Mutating a nanobody against an SCP2 domain-containing protein

The target is an SCP2 domain-containing protein from Pseudomonadota: MKLAFASAAWVDEARRVLEDLVSTRGEAGRKFSVCERFTTAPTDVAPSGTAAWHFRIDGKSVTVGAGEIGDADVQITADYRATLPAARLVYTREILAARATQRAAAPPPGIKGDMTKAPPYLVELHNRLALVTV

The starting nanobody, numbered sequentially along its chain, is: EVQLVESGGGLVQTGGSLRLSCTASGSLFLFPLMGWYRQVPGTQYELVAGIILETDAIYEDSVKGRFTISRDNAKNTLYLQMNSLKPEDTGMYYCAGILLWSGSFSWGQGTQVTVSS

In silico complex, binder last:
């Protein structure tokens, strides 16, 4: 099953994955929240042209929703289409061996806020979602 | 913005040791893939040592047994312990990693390692 990046169905899957991760790997006292905005999104993903979602981790609990929140610890803004390659990329050891062939990279995302409380399982969240993202 | 800053380079004689440090301005947990790369003038970058996720380390064959990569998550610092250094280890060493949200490498500015005969 493949899910359009940042669509409602994708956010539902992100919620399921996050709930599993925090229940098994969550740490008491750890609070961390992220809001992501992807501009120029397809209208079937986001009628307004901006797809957004957020999550708030509190120990072994998490809330996940569509749309923006103003008080997240980390605020991310990026172009939707430019983000798709990263959103589909499963991080493996083979990537480290690849030479940096020069960064003809897409514009970097706008990342703001306090990232110091990020939990270790966000990479697993990413990889599990990347496997099902189109 | 997340920054990576290297330190610990310098001049050392053959057989000597150096410990390189790379401090991230955010959490190392946001770097699923991190490593040390080196460039000898006139050559391409090569991976010296990498760390995947939590503890999975890989090494370029020429440094196996001499170099050790490690991380201290509490200090947001990646280390490269370099022992039994040889003149061919001379080069500019860079800390680099893939930031979870960008999918591309973030690079430090580099630290020079020079191994004299």
């Amino acid at each position: 099953m493949k899910l359009a990046f940042a669509s409602a169905a994708w956010v539902d899957e992100a919620r399921r994955v996050l709930e599993d991760l925090v229940s098994t790997r969550g740490e008491a006292g750890r609070k961390f929240s992220v809001c992501e905005r992807f501009t120029t999104a397809p209208t079937d993903v986001a009628p307004s042209g901006t797809a957004a979602w957020h999550f708030r981790i509190d120990g072994k609990s998490v809330t996940v929703g569509a749309g923006e929140i103003g008080d997240a610890d980390v605020q991310i803004t990026a172009d939707y289409r430019a983000t798709l390659p990263a959103a589909r990329l499963v991080y493996t050891r083979e990537i480290l061996a690849a030479r940096a062939t020069q960064r003809a990279a897409a514009p970097p995302p706008g990342i703001k806020g306090d990232m110091t409380k990020a939990p270790p399982y966000l990479v697993e969240l990413h990889n599990r979602l990347a496997l099902v993202t189109v | 913005e997340v920054q990576l800053v290297e330190s610990g380079g310098g001049l050392v004689q053959t057989g000597g040791s150096l410990r390189l440090s790379c401090t991230a301005s955010g959490s190392l947990f946001l770097f699923p893939l991190m490593g040390w790369y080196r460039q000898v003038p006139g050559t391409q970058y090569e991976l010296v040592a990498g760390i995947i996720l939590e503890t999975d380390a890989i090494y370029e064959d020429s440094v196996k047994g001499r170099f050790t990569i490690s991380r201290d998550n509490a200090k947001n610092t990646l280390y490269l312990q370099m022992n039994s250094l040889k003149p061919e280890d001379t080069g500019m060493y860079y800390c680099a990693g893939i930031l979870l949200w960008s999918g591309s490498f973030s690079w430090g500015q580099g630290t020079q390692v020079t191994v004299s005969s």

All structures and effects on binding described here come from calculation, not experiment.

Round 1. Binder Pro32 to Leu in CDR1, together with Trp101 to Met in CDR3, is predicted to be deleterious. Pro32 rests against target Tyr91 and Val123, whereas leucine finds no stable partner. Trp101 lies among target Val34, Val74, Ile76, Ile111 and Met115 and hydrogen-bonds to Glu36; methionine instead meets target Glu36, Trp53 and Phe55, and the nanobody shifts. Either mutation could be responsible, and the starting design is kept.

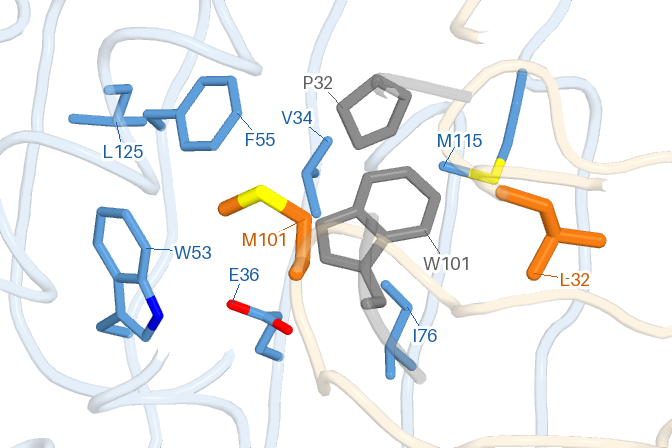
Binder Trp101 to Met and Pro32 to Leu, with old side chains in gray, new ones in orange, and target residues including Glu36, Trp53 and Phe55 in blue. In every panel, a dashed line is a polar contact in that particular model; the text goes by what most predictions agree on, which may be fewer bonds.

Round 2. Binder Pro32 to Asn is inferior to the starting design by the score. Asparagine gives up the contacts with target Tyr91 and Val123 and forms no lasting replacement. A polar amide is probably a poor substitute for the compact, nonpolar proline ring against these side chains.

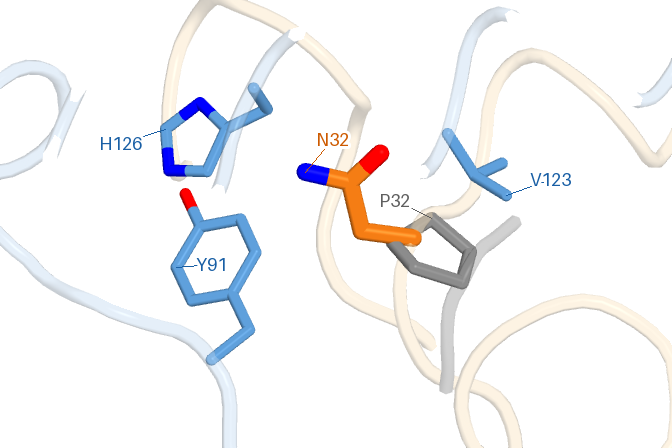
Binder Pro32 to Asn, with target Tyr91, Val123 and His126.

Round 3. Ile98 to Val and Leu100 to Ala, both in the binder's CDR3, are together disfavored by the calculation. Valine still touches target Tyr91, as isoleucine does. Alanine keeps the backbone hydrogen bond from position 100 to Tyr91 but loses leucine's packing against target Tyr91, Leu122, Val123 and His126. That lost packing is the likelier cause, although the mutations are not tested separately.

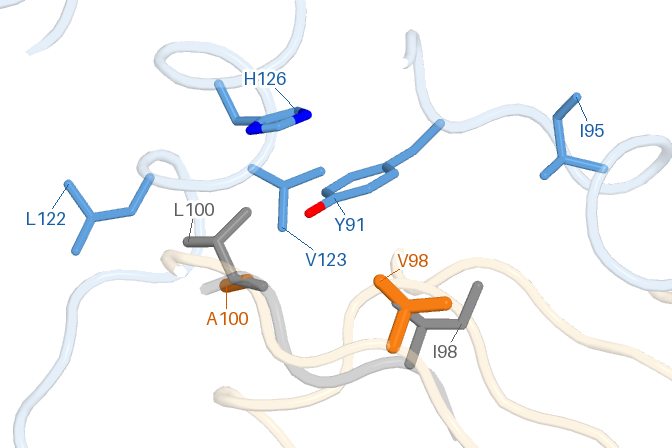
Binder Leu100 to Ala and Ile98 to Val, with target Tyr91, Leu122, Val123 and His126.

Round 4. Pairing binder Leu30 to Tyr in CDR1 with Ser102 to Asn in CDR3 gives an inferior design by the score. Leu30 lies against target Met115 and Ala118; tyrosine stays on Met115 and hydrogen-bonds to its backbone but leaves Ala118. Position 102 touches target Pro109 either way. An added hydrogen bond thus does not guarantee a better design.

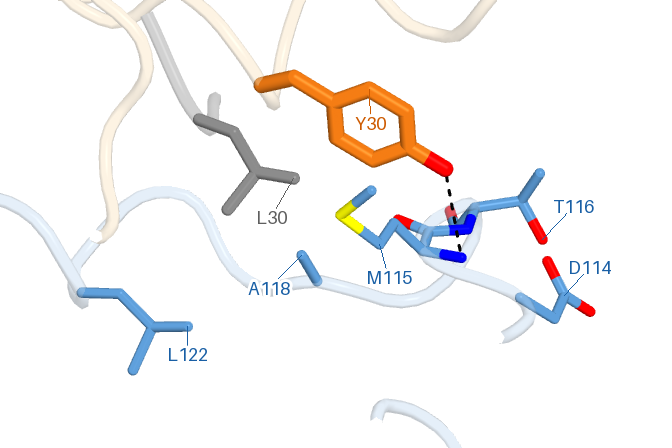
Binder Leu30 to Tyr, with target Met115, Ala118 and their neighbors.

Round 5. For binder Pro32 to Thr, the predicted effect is deleterious. Threonine has a methyl group to offer, yet it holds neither target Tyr91 nor Val123. Proline also restricts its own backbone, so replacing it may cost CDR1 some of its shape as well as its packing.

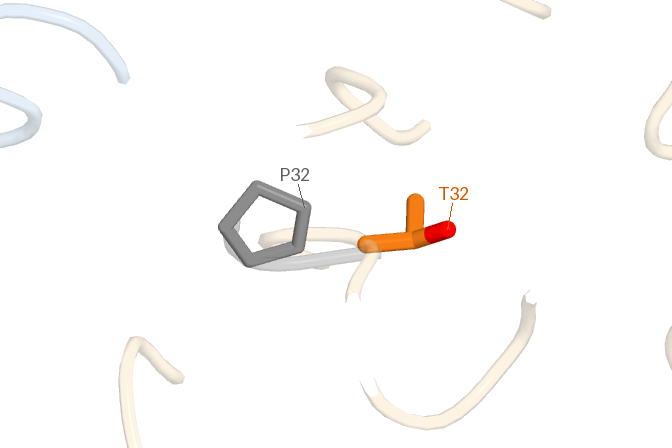
Binder Pro32 to Thr, with the old binder laid onto the new pose and no target residue near enough to draw.

Round 6. Binder Trp101 to Leu is disfavored by the calculation. Leucine still reaches target Val34, Ile76 and Met115, but not Val74 or Ile111, and it cannot hydrogen-bond to Glu36. Hydrophobicity alone seems insufficient here: the broad indole ring covers more of the target's strands.

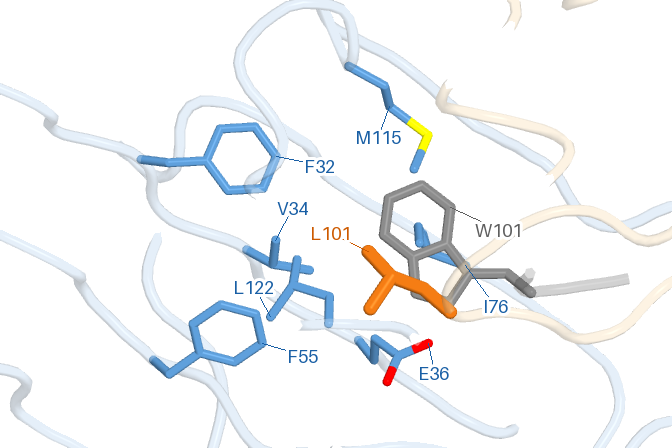
Binder Trp101 to Leu, with target residues including Val34, Glu36, Ile76 and Met115.

Round 7. With binder Pro32 to Ser, the design is inferior by the score. Serine only grazes target Tyr91 and Val123, and the nanobody moves, losing contacts such as that of its Phe29 with target Pro119. Every replacement tried at position 32 loosens the same packing, which suggests that proline's shape matters.

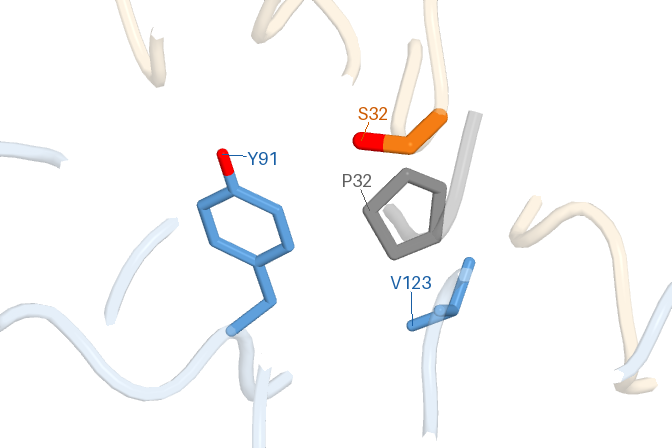
Binder Pro32 to Ser, with target Tyr91 and Val123.

Round 8. Binder Leu30 to Lys, combined with Asp56 to Glu in CDR2, is predicted to be strongly deleterious. Beforehand, Leu30 contacts target Met115 and Ala118, while Asp56 just brushes target Arg93. The variant cannot be placed reliably, so its contacts are unknown. A charge on the nonpolar patch under position 30 is a plausible but unproven cause.

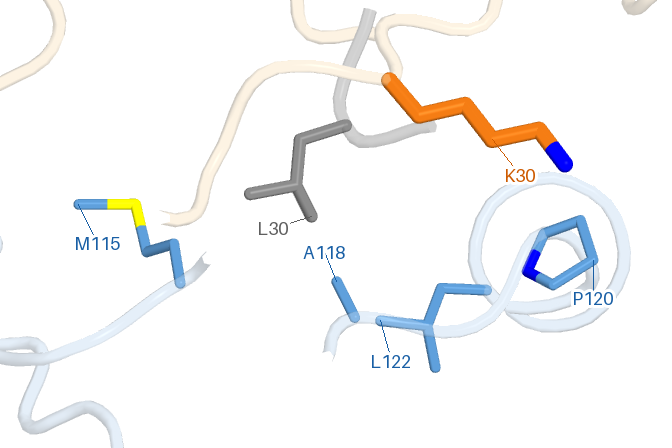
Binder Leu30 to Lys, laid onto the earlier design's pose, with target Met115, Ala118, Pro120 and Leu122.

Round 9. Binder Leu100 to Asn is far inferior by the score. Leucine nestles among target Tyr91, Leu122, Val123 and His126, whereas asparagine yields no trustworthy model of the complex. Since the two side chains are similar in size, the likely problem is burying a polar amide in a largely hydrophobic site.

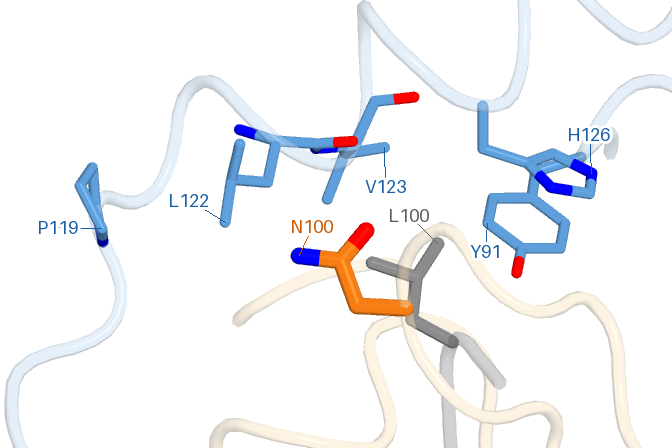
Binder Leu100 to Asn, with target Tyr91, Leu122, Val123 and His126.

Round 10. Binder Ile51 to Phe in CDR2, together with Ser104 to Arg in CDR3, is strongly favored by the calculation. Ile51 only skims target Leu96, and phenylalanine has no persistent contact. Ser104 has none either, but the longer arginine reaches target Ala106. Elsewhere, binder Ser27 gains hydrogen bonds to the backbone of target Met115 and Ala118 and packs against Ala118, while binder Leu33 leaves target Tyr91 and Ile95. The direct contacts hardly explain so large a gain, which may reflect a resettling of the interface, and neither mutation can be credited alone. Both are carried forward in the best design so far.

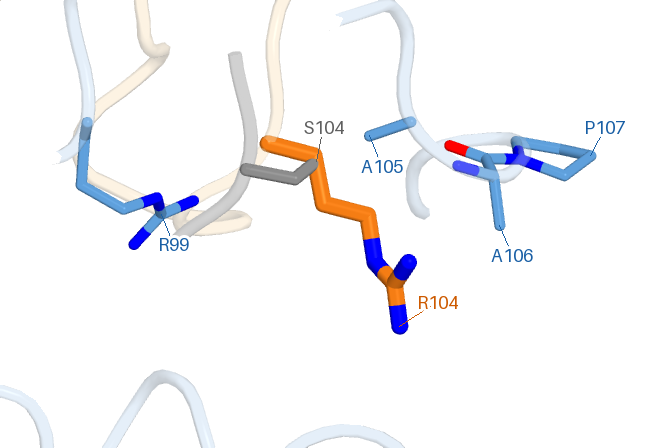
Binder Ser104 to Arg, with target Arg99, Ala105, Ala106 and Pro107.

Round 11. Binder Ser27 to Leu in CDR1 is predicted to be deleterious relative to this new design. Leucine touches target Thr116 but loses serine's hydrogen bonds to the backbone of Met115 and Ala118, along with the packing on Ala118. Its bulk probably keeps the two main chains from approaching closely.

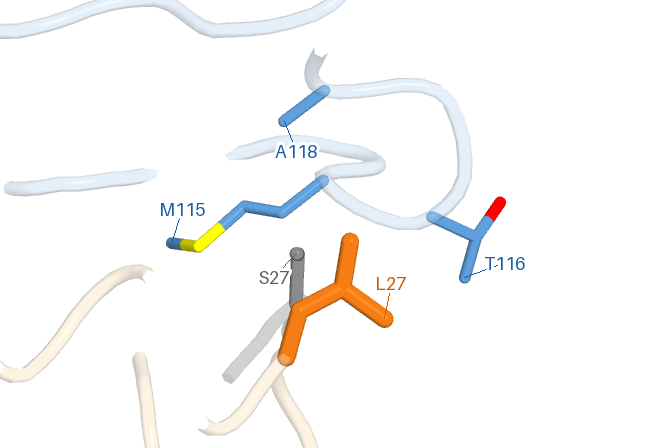
Binder Ser27 to Leu, with target Met115, Thr116 and Ala118.

Round 12. Binder Ser27 to Thr is predicted to be neutral and is not adopted. Threonine preserves the main-chain hydrogen bond with target Met115 and the packing on Ala118, but not the hydrogen bond to Ala118. That bond may be dispensable, or offset by new contacts from binder Tyr45 and Trp107 to target Arg103.

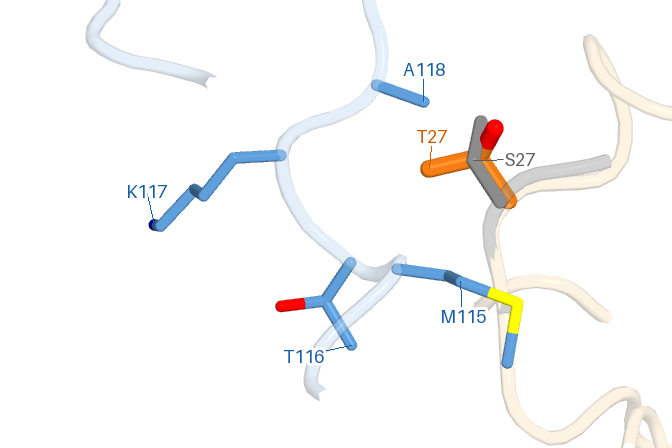
Binder Ser27 to Thr, with target Met115, Thr116, Lys117 and Ala118.

Round 13. Mutating binder Leu33 to Ala in CDR1 makes the design inferior by the score. In the best design so far, Leu33 leans on target Ala100; alanine touches target Leu96 instead. A methyl group presumably covers less of this helical surface than leucine does.

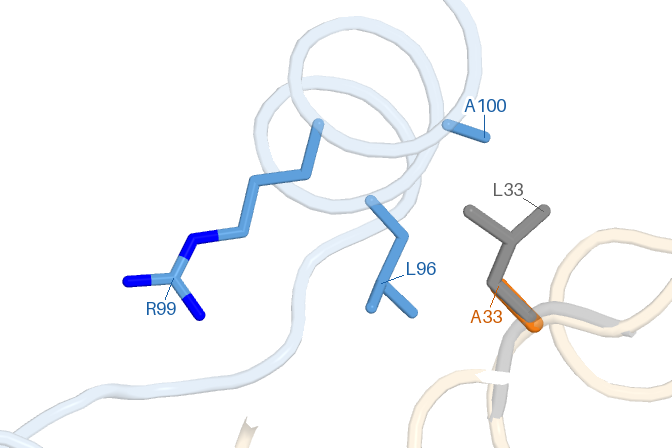
Binder Leu33 to Ala, with target Leu96, Arg99 and Ala100.

Round 14. Binder Ser27 to Trp, with Phe105 to Glu in CDR3, is strongly disfavored by the calculation. Tryptophan rests on target Met115 without serine's hydrogen bonds. Glutamate keeps phenylalanine's contact with target Arg99 and adds a salt bridge to target Arg103, but the nanobody shifts and its Phe29 leaves target Pro119 and Pro120. Bulk at position 27 would fit round 11 as an explanation, though Glu105 may also contribute.

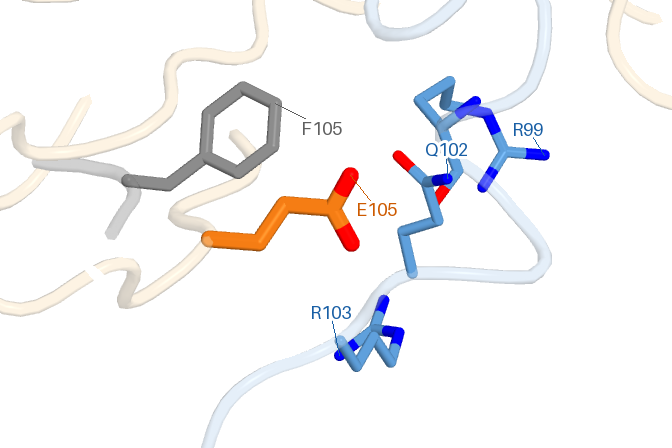
Binder Phe105 to Glu, with target Arg99, Gln102 and Arg103.

Round 15. The combination of binder Leu33 to Asn and Leu100 to Asp is far inferior by the score. Leu33 ordinarily covers target Ala100, and Leu100 covers target Leu122 and Val123; no dependable arrangement emerges for the variant. Burying a carboxylate at position 100 is likely costly, in keeping with round 9, but its share cannot be isolated.

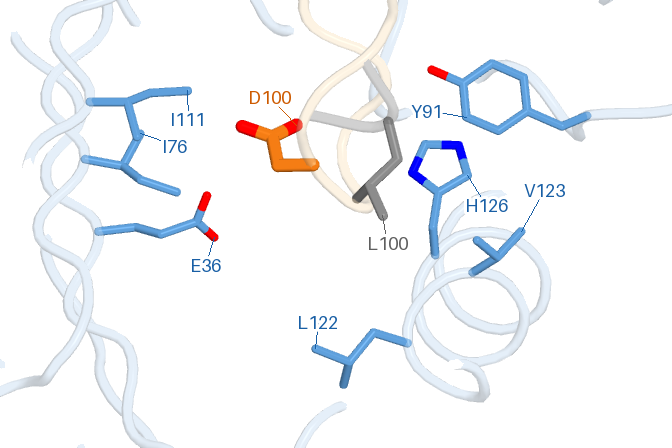
Binder Leu100 to Asp, with target residues including Tyr91, Leu122, Val123 and His126.

Round 16. Binder Trp101 to Ser has a deleterious predicted effect. In the best design so far, tryptophan spans target Val74, Ile76, Ile111 and Met115, whereas serine makes only glancing contact with target Ala86 and Ile111. As with leucine, the smaller side chain appears to leave this hydrophobic site underfilled.

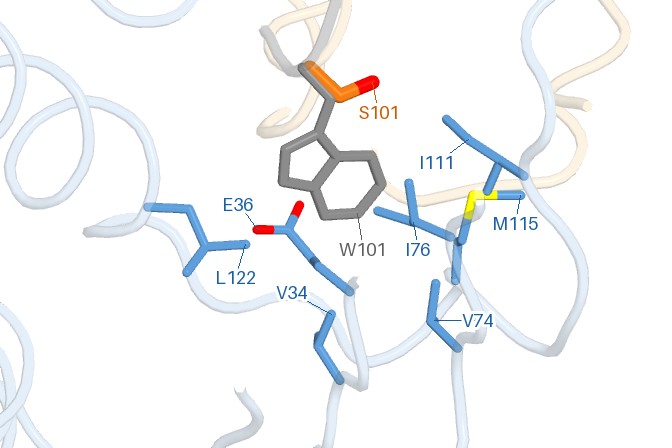
Binder Trp101 to Ser, with target residues including Val74, Ile76, Ile111 and Met115.

Round 17. Binder Phe29 to Tyr in CDR1 is superior by the score and is kept. Both rings lie against target Pro119 and Pro120, and aromatic faces generally pair well with proline. The added hydroxyl makes no new contact with the target, so the contacts do not explain the gain.

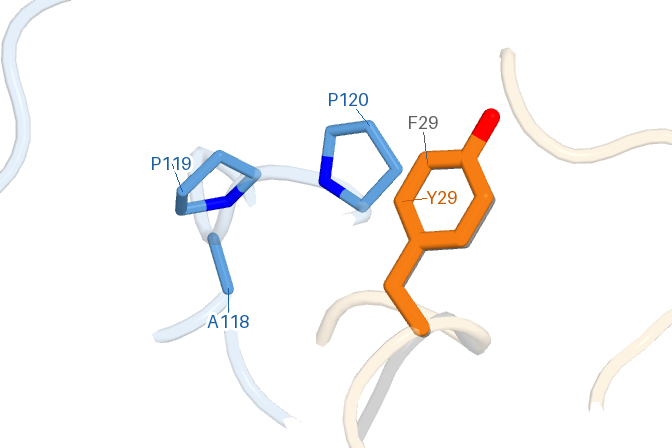
Binder Phe29 to Tyr, with target Ala118, Pro119 and Pro120.

The best design overall carries Phe29 to Tyr, Ile51 to Phe and Ser104 to Arg. It is far superior to the start by the score, and its interface is modelled with confidence.

Its sequence is: EVQLVESGGGLVQTGGSLRLSCTASGSLYLFPLMGWYRQVPGTQYELVAGFILETDAIYEDSVKGRFTISRDNAKNTLYLQMNSLKPEDTGMYYCAGILLWSGRFSWGQGTQVTVSS

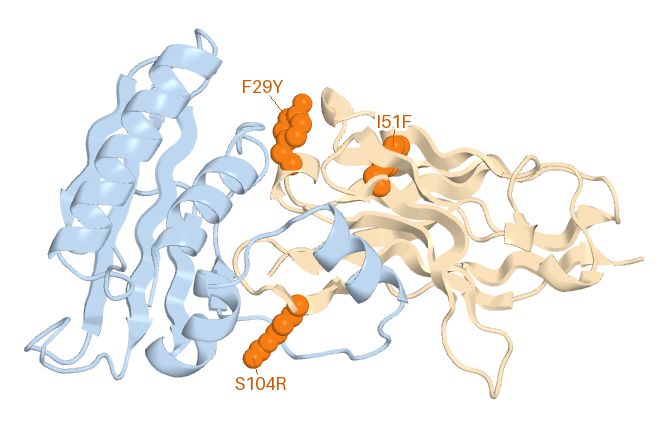
The final complex, with the target in pale blue, the binder in pale orange, and side chains that differ from the start as orange spheres.

Against this target, the predictions favor hydrophobic anchors in the binder's CDR3. Leu100 sits against target Leu122 and Val123, with a backbone hydrogen bond to Tyr91, and the large ring of binder Trp101 covers target Val74, Ile76, Ile111 and Met115. Binder Phe51 and Arg104 are favored as a pair, although only the arginine steadily touches the target.

In the binder's CDR1, the calculation prefers a small residue, serine or threonine, at position 27, where the backbone pairs with that of target Met115. It favors tyrosine at 29 over target Pro119 and Pro120, proline at 32 against target Tyr91, Leu96 and Val123, and leucine at 33 on target Ala100. Keeping binder Leu30 on target Met115 and Ala118 also looks prudent, though the evidence comes only from paired mutations.

The predictions argue against polar or charged residues at binder position 100, smaller side chains at 33, 101 and probably 100, bulk at 27, and replacing Pro32. In these designs, a new hydrogen bond or salt bridge is no assurance of better predicted binding when existing packing is lost along with it.